Researcher: The target is competence protein ComFB from Bacillales: MEREYTNVMEEIVVTWVQVLMSGMEYQTFCSCGKCKNDIITLSLNNLPNYYVTTEEGRKRIFGNLNTEENRKWINKRIINAIHVVGQYPKH

The starting nanobody, numbered sequentially, is: EVQLQESGGGLVQAGGSLRLSCAASGSTLSNKVVGWYRQAPGKQREVVAVIIDEDFKEYVDSVKGRFTISRDNAKNTVYLQMNSLKPEDTAVYYCNVLFGGQLNPPEWGKGTLVTVSS

In silico complex, binder last:
């Protein structure tokens, strides 16, 4: 089935989890595929969704989310999920 | 369904530059999150750079200031410009689309080999 919708928040979360887990600060936490998926899932369950069906809508929502305040707020949720999963991995 | 092909790798001396290309067919990349990854011998594949939009690019610390990811929608291609190359940049480089849900990523391509000699 071909789907033509995207969750903009998911695009951001997946990107930032991969980049953050590659950084020096979180090198001691497990970065296997299962743990990354758990971090992404926990993050998304604590963040709003922004489903879009057009490229214009995607750019508009992304532009609204890509502010210093929203980046800080979203990062806080992701960092919390990294710590939760990193301290209690279920792999 | 999008099909991705990496190219532009080669042998280069330390301090040199290369530009990698990730050409897409079957669907446009303009509405997709695209990442460059690399895998050195004996190591796991790791993210290098991601482009979400022209105003939102992310890089791992080890390549910041040296690598630049970009997109040319007219050519349906994503590039990785690699400058000031170091021997530790030696790896097979891959591009892929980051999907929501991570349950249905496209298959990885064959990649393009970058070898940086000292």
């Amino acid at each position: 089935m071909e789907r033509e919708y995207t969750n903009v928040m998911e695009e951001i979360v997946v990107t930032w989890v991969q980049v953050l887990m590659s950084g020096m600060e979180y090198q001691t936490f497990c970065s296997c595929g299962k743990c990354k998926n758990d971090i992404i899932t926990l993050s998304l369950n604590n963040l709003p969704n922004y489903y879009v069906t057009t490229e214009e809508g995607r750019k508009r929502i992304f532009g609204n989310l890509n502010t210093e305040e929203n980046r800080k707020w979203i990062n806080k949720r992701i960092i919390n999920a990294i710590h939760v999963v990193g301290q209690y991995p279920k792999h | 369904e999008v099909q991705l092909q990496e190219s532009g790798g080669g042998l280069v001396q330390a301090g040199g530059s290369l530009r990698l290309s990730c050409a897409a067919s079957g669907s446009t990349l303009s509405n997709k999150v695209v990442g460059w990854y690399r895998q050195a011998p004996g190591k796991q594949r790791e993210v290098v750079a991601v482009i979400i939009d022209e105003d939102f690019k992310e890089y791992v610390d080890s390549v910041k200031g040296r690598f630049t990811i970009s997109r040319d929608n007219a050519k349906n291609t994503v590039y990785l410009q690699m400058n000031s190359l170091k021997p530790e940049d030696t790896a097979v480089y891959y591009c892929n689309v980051l999907f929501g849900g991570q349950l249905n990523p496209p298959e990885w391509g064959k990649g393009t080999l970058v070898t940086v000699s000292s």

Modeller: All structures and outcomes here are computed predictions, with no experimental confirmation.

Researcher: What's the predicted binding outcome of I52K+D53E+G101A?

Modeller: A large reduction, with no reliable pose. In the parent, CDR2's I52 rests against target T15 and F62, while D53 pairs with target K59. Lysine may suit that largely nonpolar patch poorly, but no change is isolated.

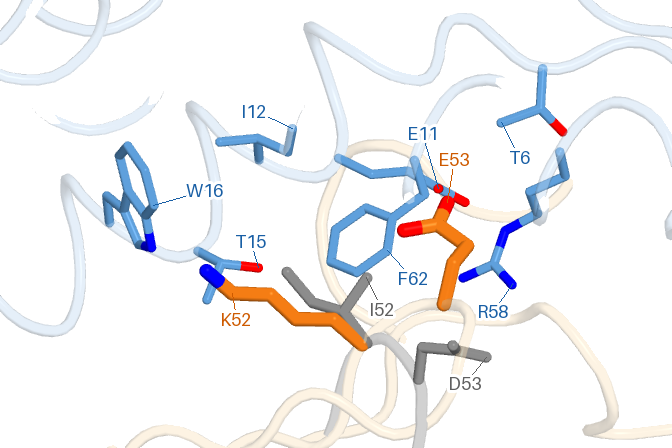
I52K and D53E overlaid on the parent's pose near target T15, R58 and F62, with old side chains gray, new ones orange and target residues blue. Each close-up shows one of several predicted models, with close polar atoms joined by dashes; only those that persist from model to model count as bonds in the text.

Researcher: Is V50H+I52L+F56V predicted to bind worse than the parent?

Modeller: Yes, worse, and its placement is uncertain. The parent's V50 and I52 cover target T15, and F56 meets target W16, F62, N66 and R71. Valine probably cannot replace that broad ring, though the other CDR2 changes could contribute.

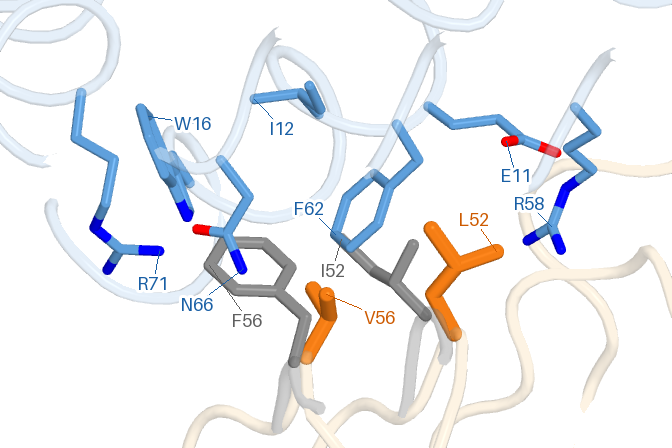
F56V and I52L overlaid on the parent's pose near target W16 and F62.

Researcher: Does V33F+I52L+Q102R make a better binder?

Modeller: No, a worse one is predicted, again without a dependable pose. CDR1's V33 sits against target E11, where phenylalanine might be too bulky, but the three effects cannot be separated.

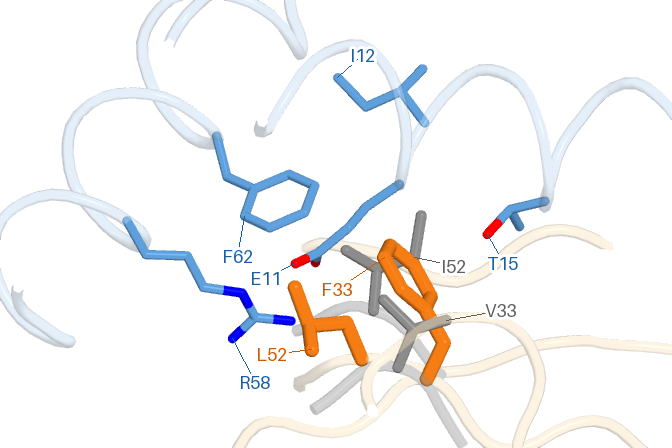
I52L and V33F beside target E11, T15 and F62.

Researcher: Does D55S+F56L cost us any binding?

Modeller: Yes, the predicted loss is large, and the pose unresolved. The parent's D55 only grazes target N66, so I suspect removing the well-packed F56 ring matters more.

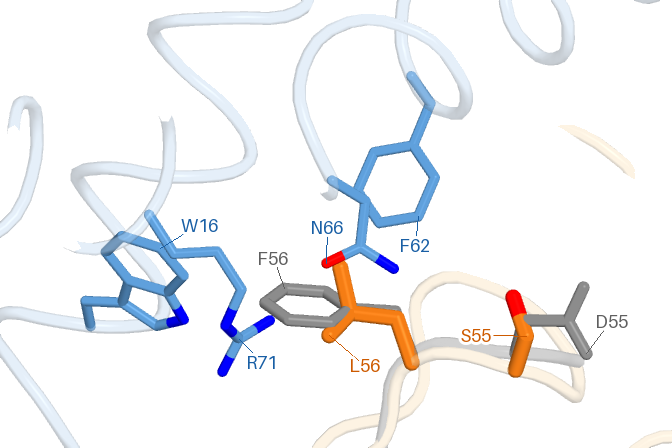
F56L and D55S overlaid on the parent's pose near target W16, F62 and N66.

Researcher: Does F56W+K57T leave binding unchanged?

Modeller: No, predicted binding goes up, making this the parent. W56 keeps phenylalanine's partners and adds target I12 and L65, although binder E58 loses its salt bridge to target R71. Position 57 makes no lasting contact either way, so the larger ring is the likelier cause.

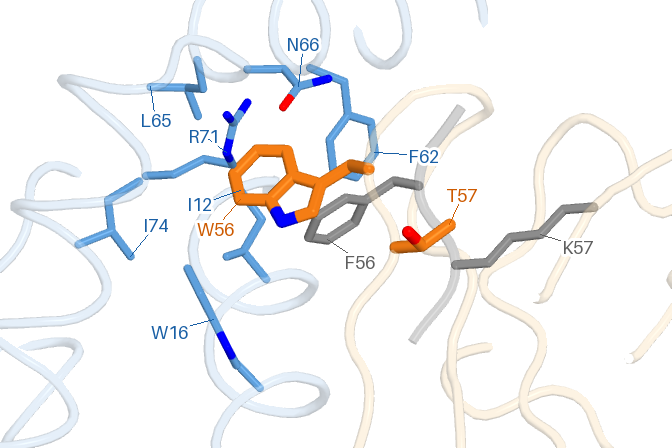
F56W and K57T with target I12, W16, F62 and L65.

Researcher: Is this binder improved by I52L alone?

Modeller: It appears so, greatly, in the prediction, and we carry it forward. Leucine keeps target T15 and F62, adding I12 and a backbone hydrogen bond to target R58. Binder E58's salt bridge also returns. Branching farther from the backbone may fit this hydrophobic patch better. The earlier losses involving I52L probably came from its companions or the different parent.

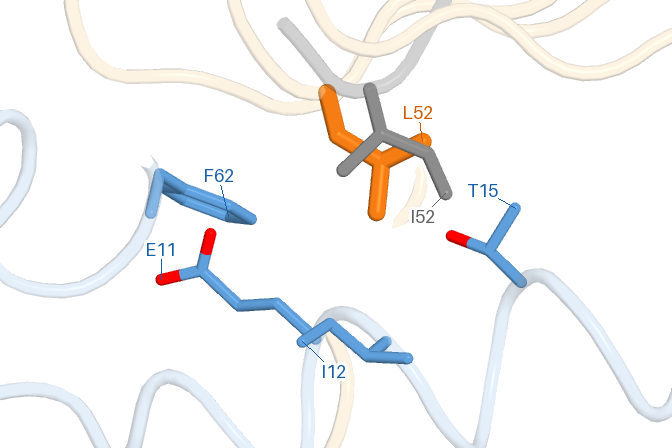
I52L among target E11, I12, T15 and F62.

Researcher: What does D55S+F99M+Q102R do to binding?

Modeller: An improvement is predicted, so this becomes the parent. S55 preserves aspartate's backbone hydrogen bond to target N66, and binder L52 now reaches target E11. In CDR3, neither M99 nor R102 holds a contact, though Q102 brushed the target's N-terminus. These contacts don't clearly explain the gain.

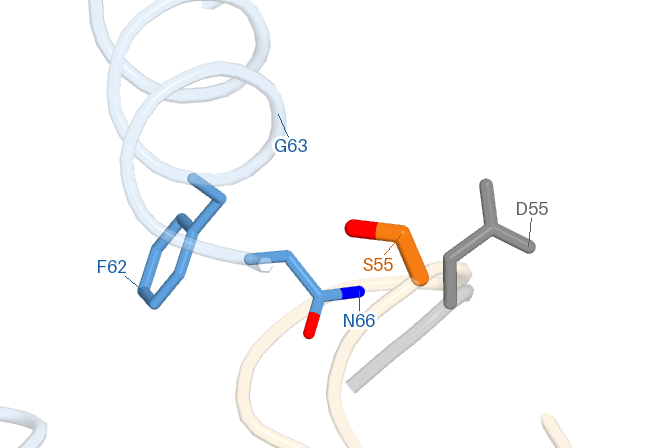
D55S near target F62, G63 and N66.

Researcher: Is the W56F reversion worse at binding than the parent?

Modeller: Yes, it's predicted to be worse. Phenylalanine no longer reaches target L65, and binder S30 and N31 let go of target E55. This single change supports tryptophan's value, plausibly through its broader surface.

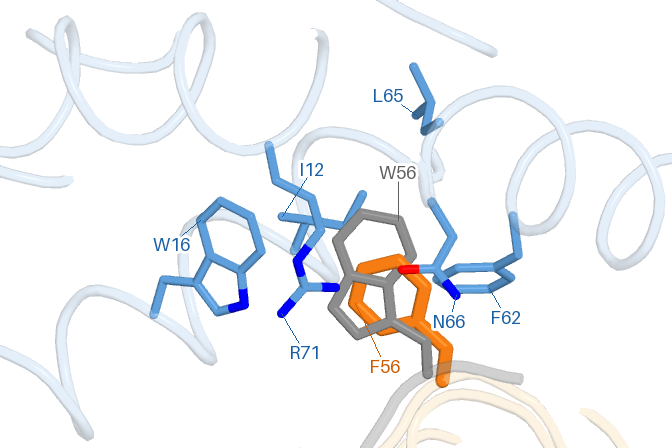
W56F with target W16, F62 and L65.

Researcher: Does E58L make this a better binder?

Modeller: No, a worse one, by prediction. Leucine still lies against target T15 and W16 and adds V19, but forfeits the hydrogen bond to W16 and the salt bridge to target R71. Extra hydrophobic contact apparently cannot repay those polar interactions.

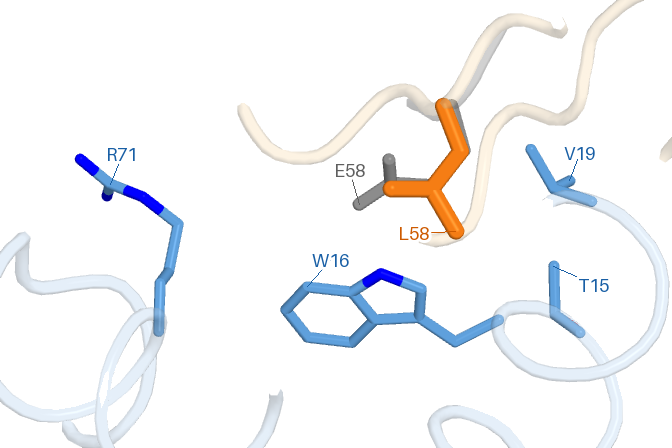
E58L beside target T15, W16, V19 and R71.

Researcher: Does V33I+W56F cost us anything?

Modeller: Yes, much predicted binding is lost. I33 still meets target E11. F56 keeps target L65 this time but loses target R71, and binder S30's hydrogen bond to target E55 disappears. The drop exceeds that of W56F alone, suggesting isoleucine adds a penalty.

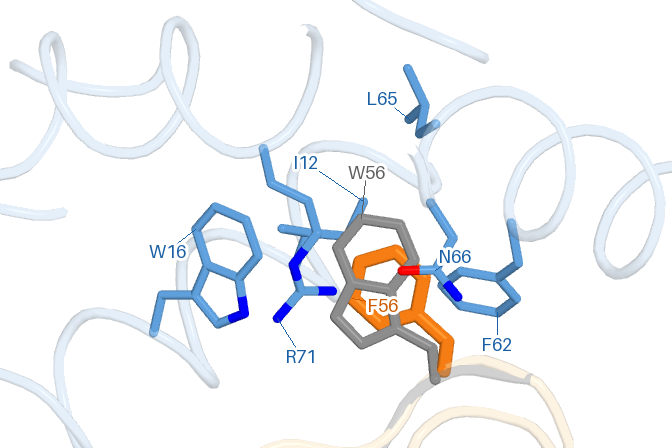
W56F with target W16, L65 and R71.

Researcher: Does S30G+W56Y+G101F leave binding as it is?

Modeller: No, predicted binding falls sharply. Glycine lacks serine's hydroxyl for bonding to target E55. Y56 hydrogen-bonds to target W16 but gives up target I12, L65 and R71, while F101 finds no stable partner. Binder L52 also loses packing, so the damage may be shared.

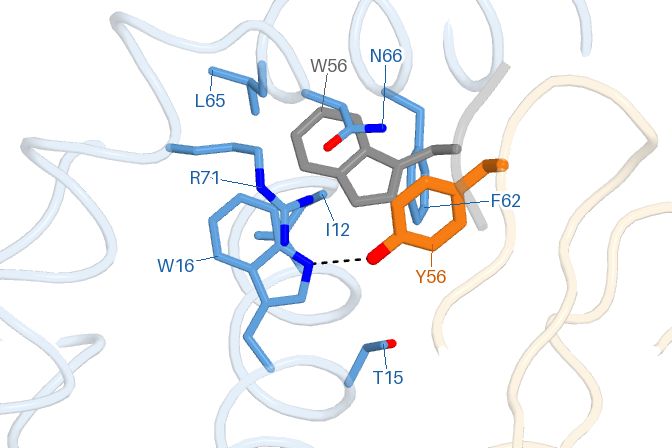
W56Y among target I12, T15, W16 and L65.

Researcher: Is the binder improved by V33I alone?

Modeller: It appears not; predicted binding worsens greatly. Isoleucine touches target E11 as valine does, but the pose shifts. Binder S30, V47 and L52 lose target E55, Q18 and E11 respectively. Even one extra methyl group seems hard to accommodate.

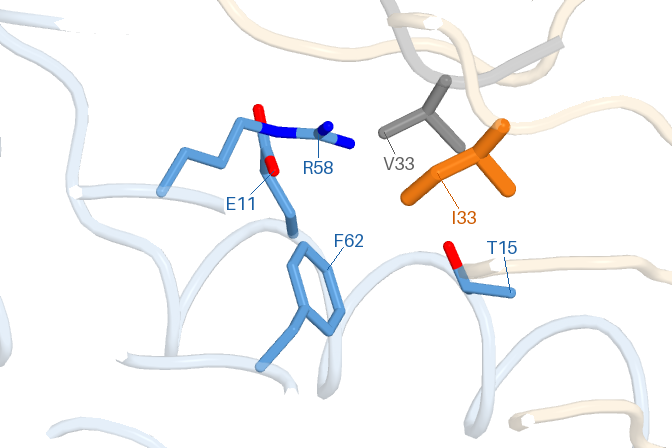
V33I near target E11, T15 and F62.

Researcher: What's the outcome of N31T+V33I+M99Y?

Modeller: A large predicted reduction. CDR1's T31 adds hydrogen bonds to target E55 and R58, I33 reaches target F62, and Y99 stays unengaged. However, S30's hydrogen bond and L52's backbone bond both go. V33I alone could account for a drop this large.

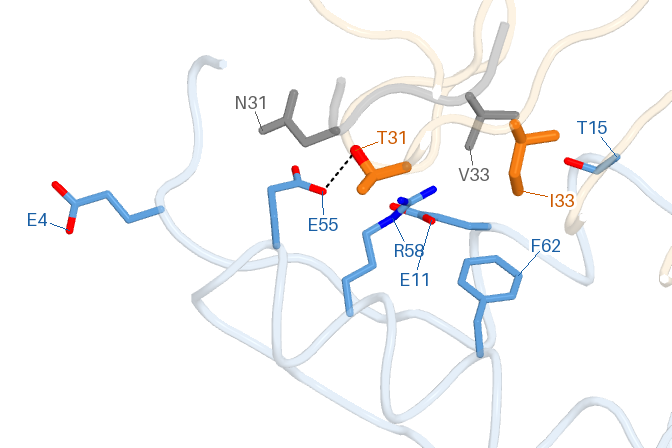
V33I and N31T near target E11, E55, R58 and F62.

Researcher: Does V33Y bind worse than the parent?

Modeller: Yes, far worse in the prediction. Tyrosine extends beyond target E11 to T15 and F62, yet binder S30, V47 and L52 lose the same contacts as with V33I. Bulk here probably pushes the rest of the interface out of register.

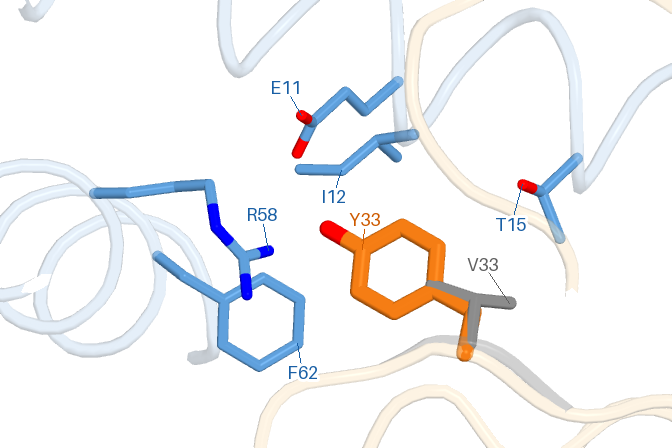
V33Y near target E11, T15 and F62, with the parent overlaid on the new pose.

Researcher: Does D53S+W56F+G101L give a better binder?

Modeller: No, a much worse one is expected. S53 retains target F62, and L101 gains a backbone hydrogen bond to target E10. But F56 misses target L65, and binder E54 loses its salt bridge to target K59. W56F probably explains only part of the loss.

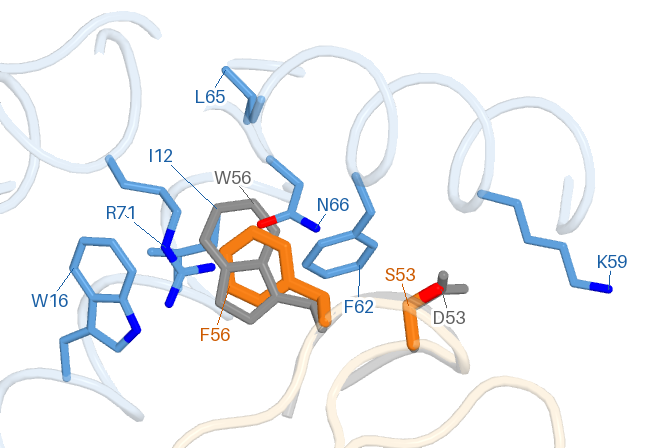
W56F and D53S near target K59, F62 and L65.

Researcher: Does S30E+D53E+L98V cost us binding?

Modeller: Yes, heavily, as modelled. E30 loses the hydrogen bond to target E55, perhaps through charge repulsion. E53 trades target F62 for N66, and binder L52 loses its backbone bond to target R58. CDR3's position 98 remains marginal. No single change can be blamed.

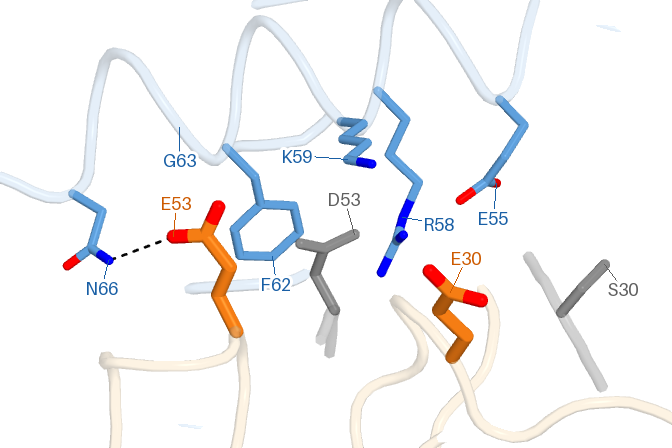
D53E and S30E near target E55, F62 and N66.

Researcher: Which design is best overall, and what does this target want?

Modeller: The design carrying I52L+D55S+F56W+K57T+F99M+Q102R has a confident pose and far better predicted binding than the start: EVQLQESGGGLVQAGGSLRLSCAASGSTLSNKVVGWYRQAPGKQREVVAVILDESWTEYVDSVKGRFTISRDNAKNTVYLQMNSLKPEDTAVYYCNVLMGGRLNPPEWGKGTLVTVSS

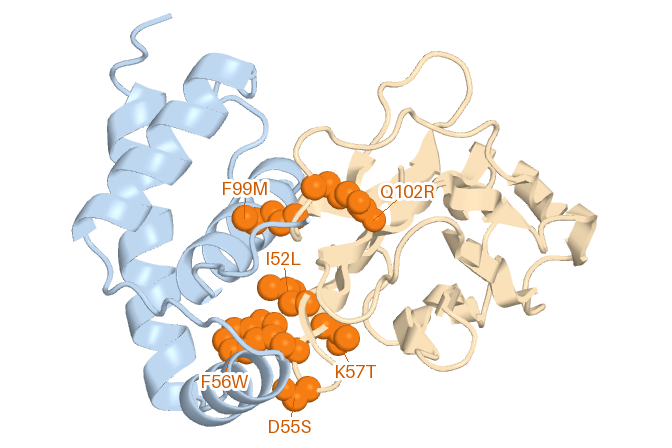
The final complex, with the target pale blue, the binder pale orange and side chains differing from the start as orange spheres.

The predictions favor an interface led by CDR2 against the target's helices. Binder position 52 prefers leucine against target I12, T15 and F62. Position 56 prefers tryptophan's broad ring, spanning target I12, W16, F62 and L65. Position 58 favors glutamate, bonding to target W16 and R71, and position 33 favors compact valine beside target E11.

Around these, binder S30 and E54 supply polar links to target E55 and K59, while framework Y37 and V47 meet target Q18, though none is tested alone. CDR3 contributes little steady contact.

The predictions argue against enlarging position 33, shrinking 56, or replacing 58's charge with a hydrophobic side chain. New contacts are no guarantee of a gain when established ones are lost.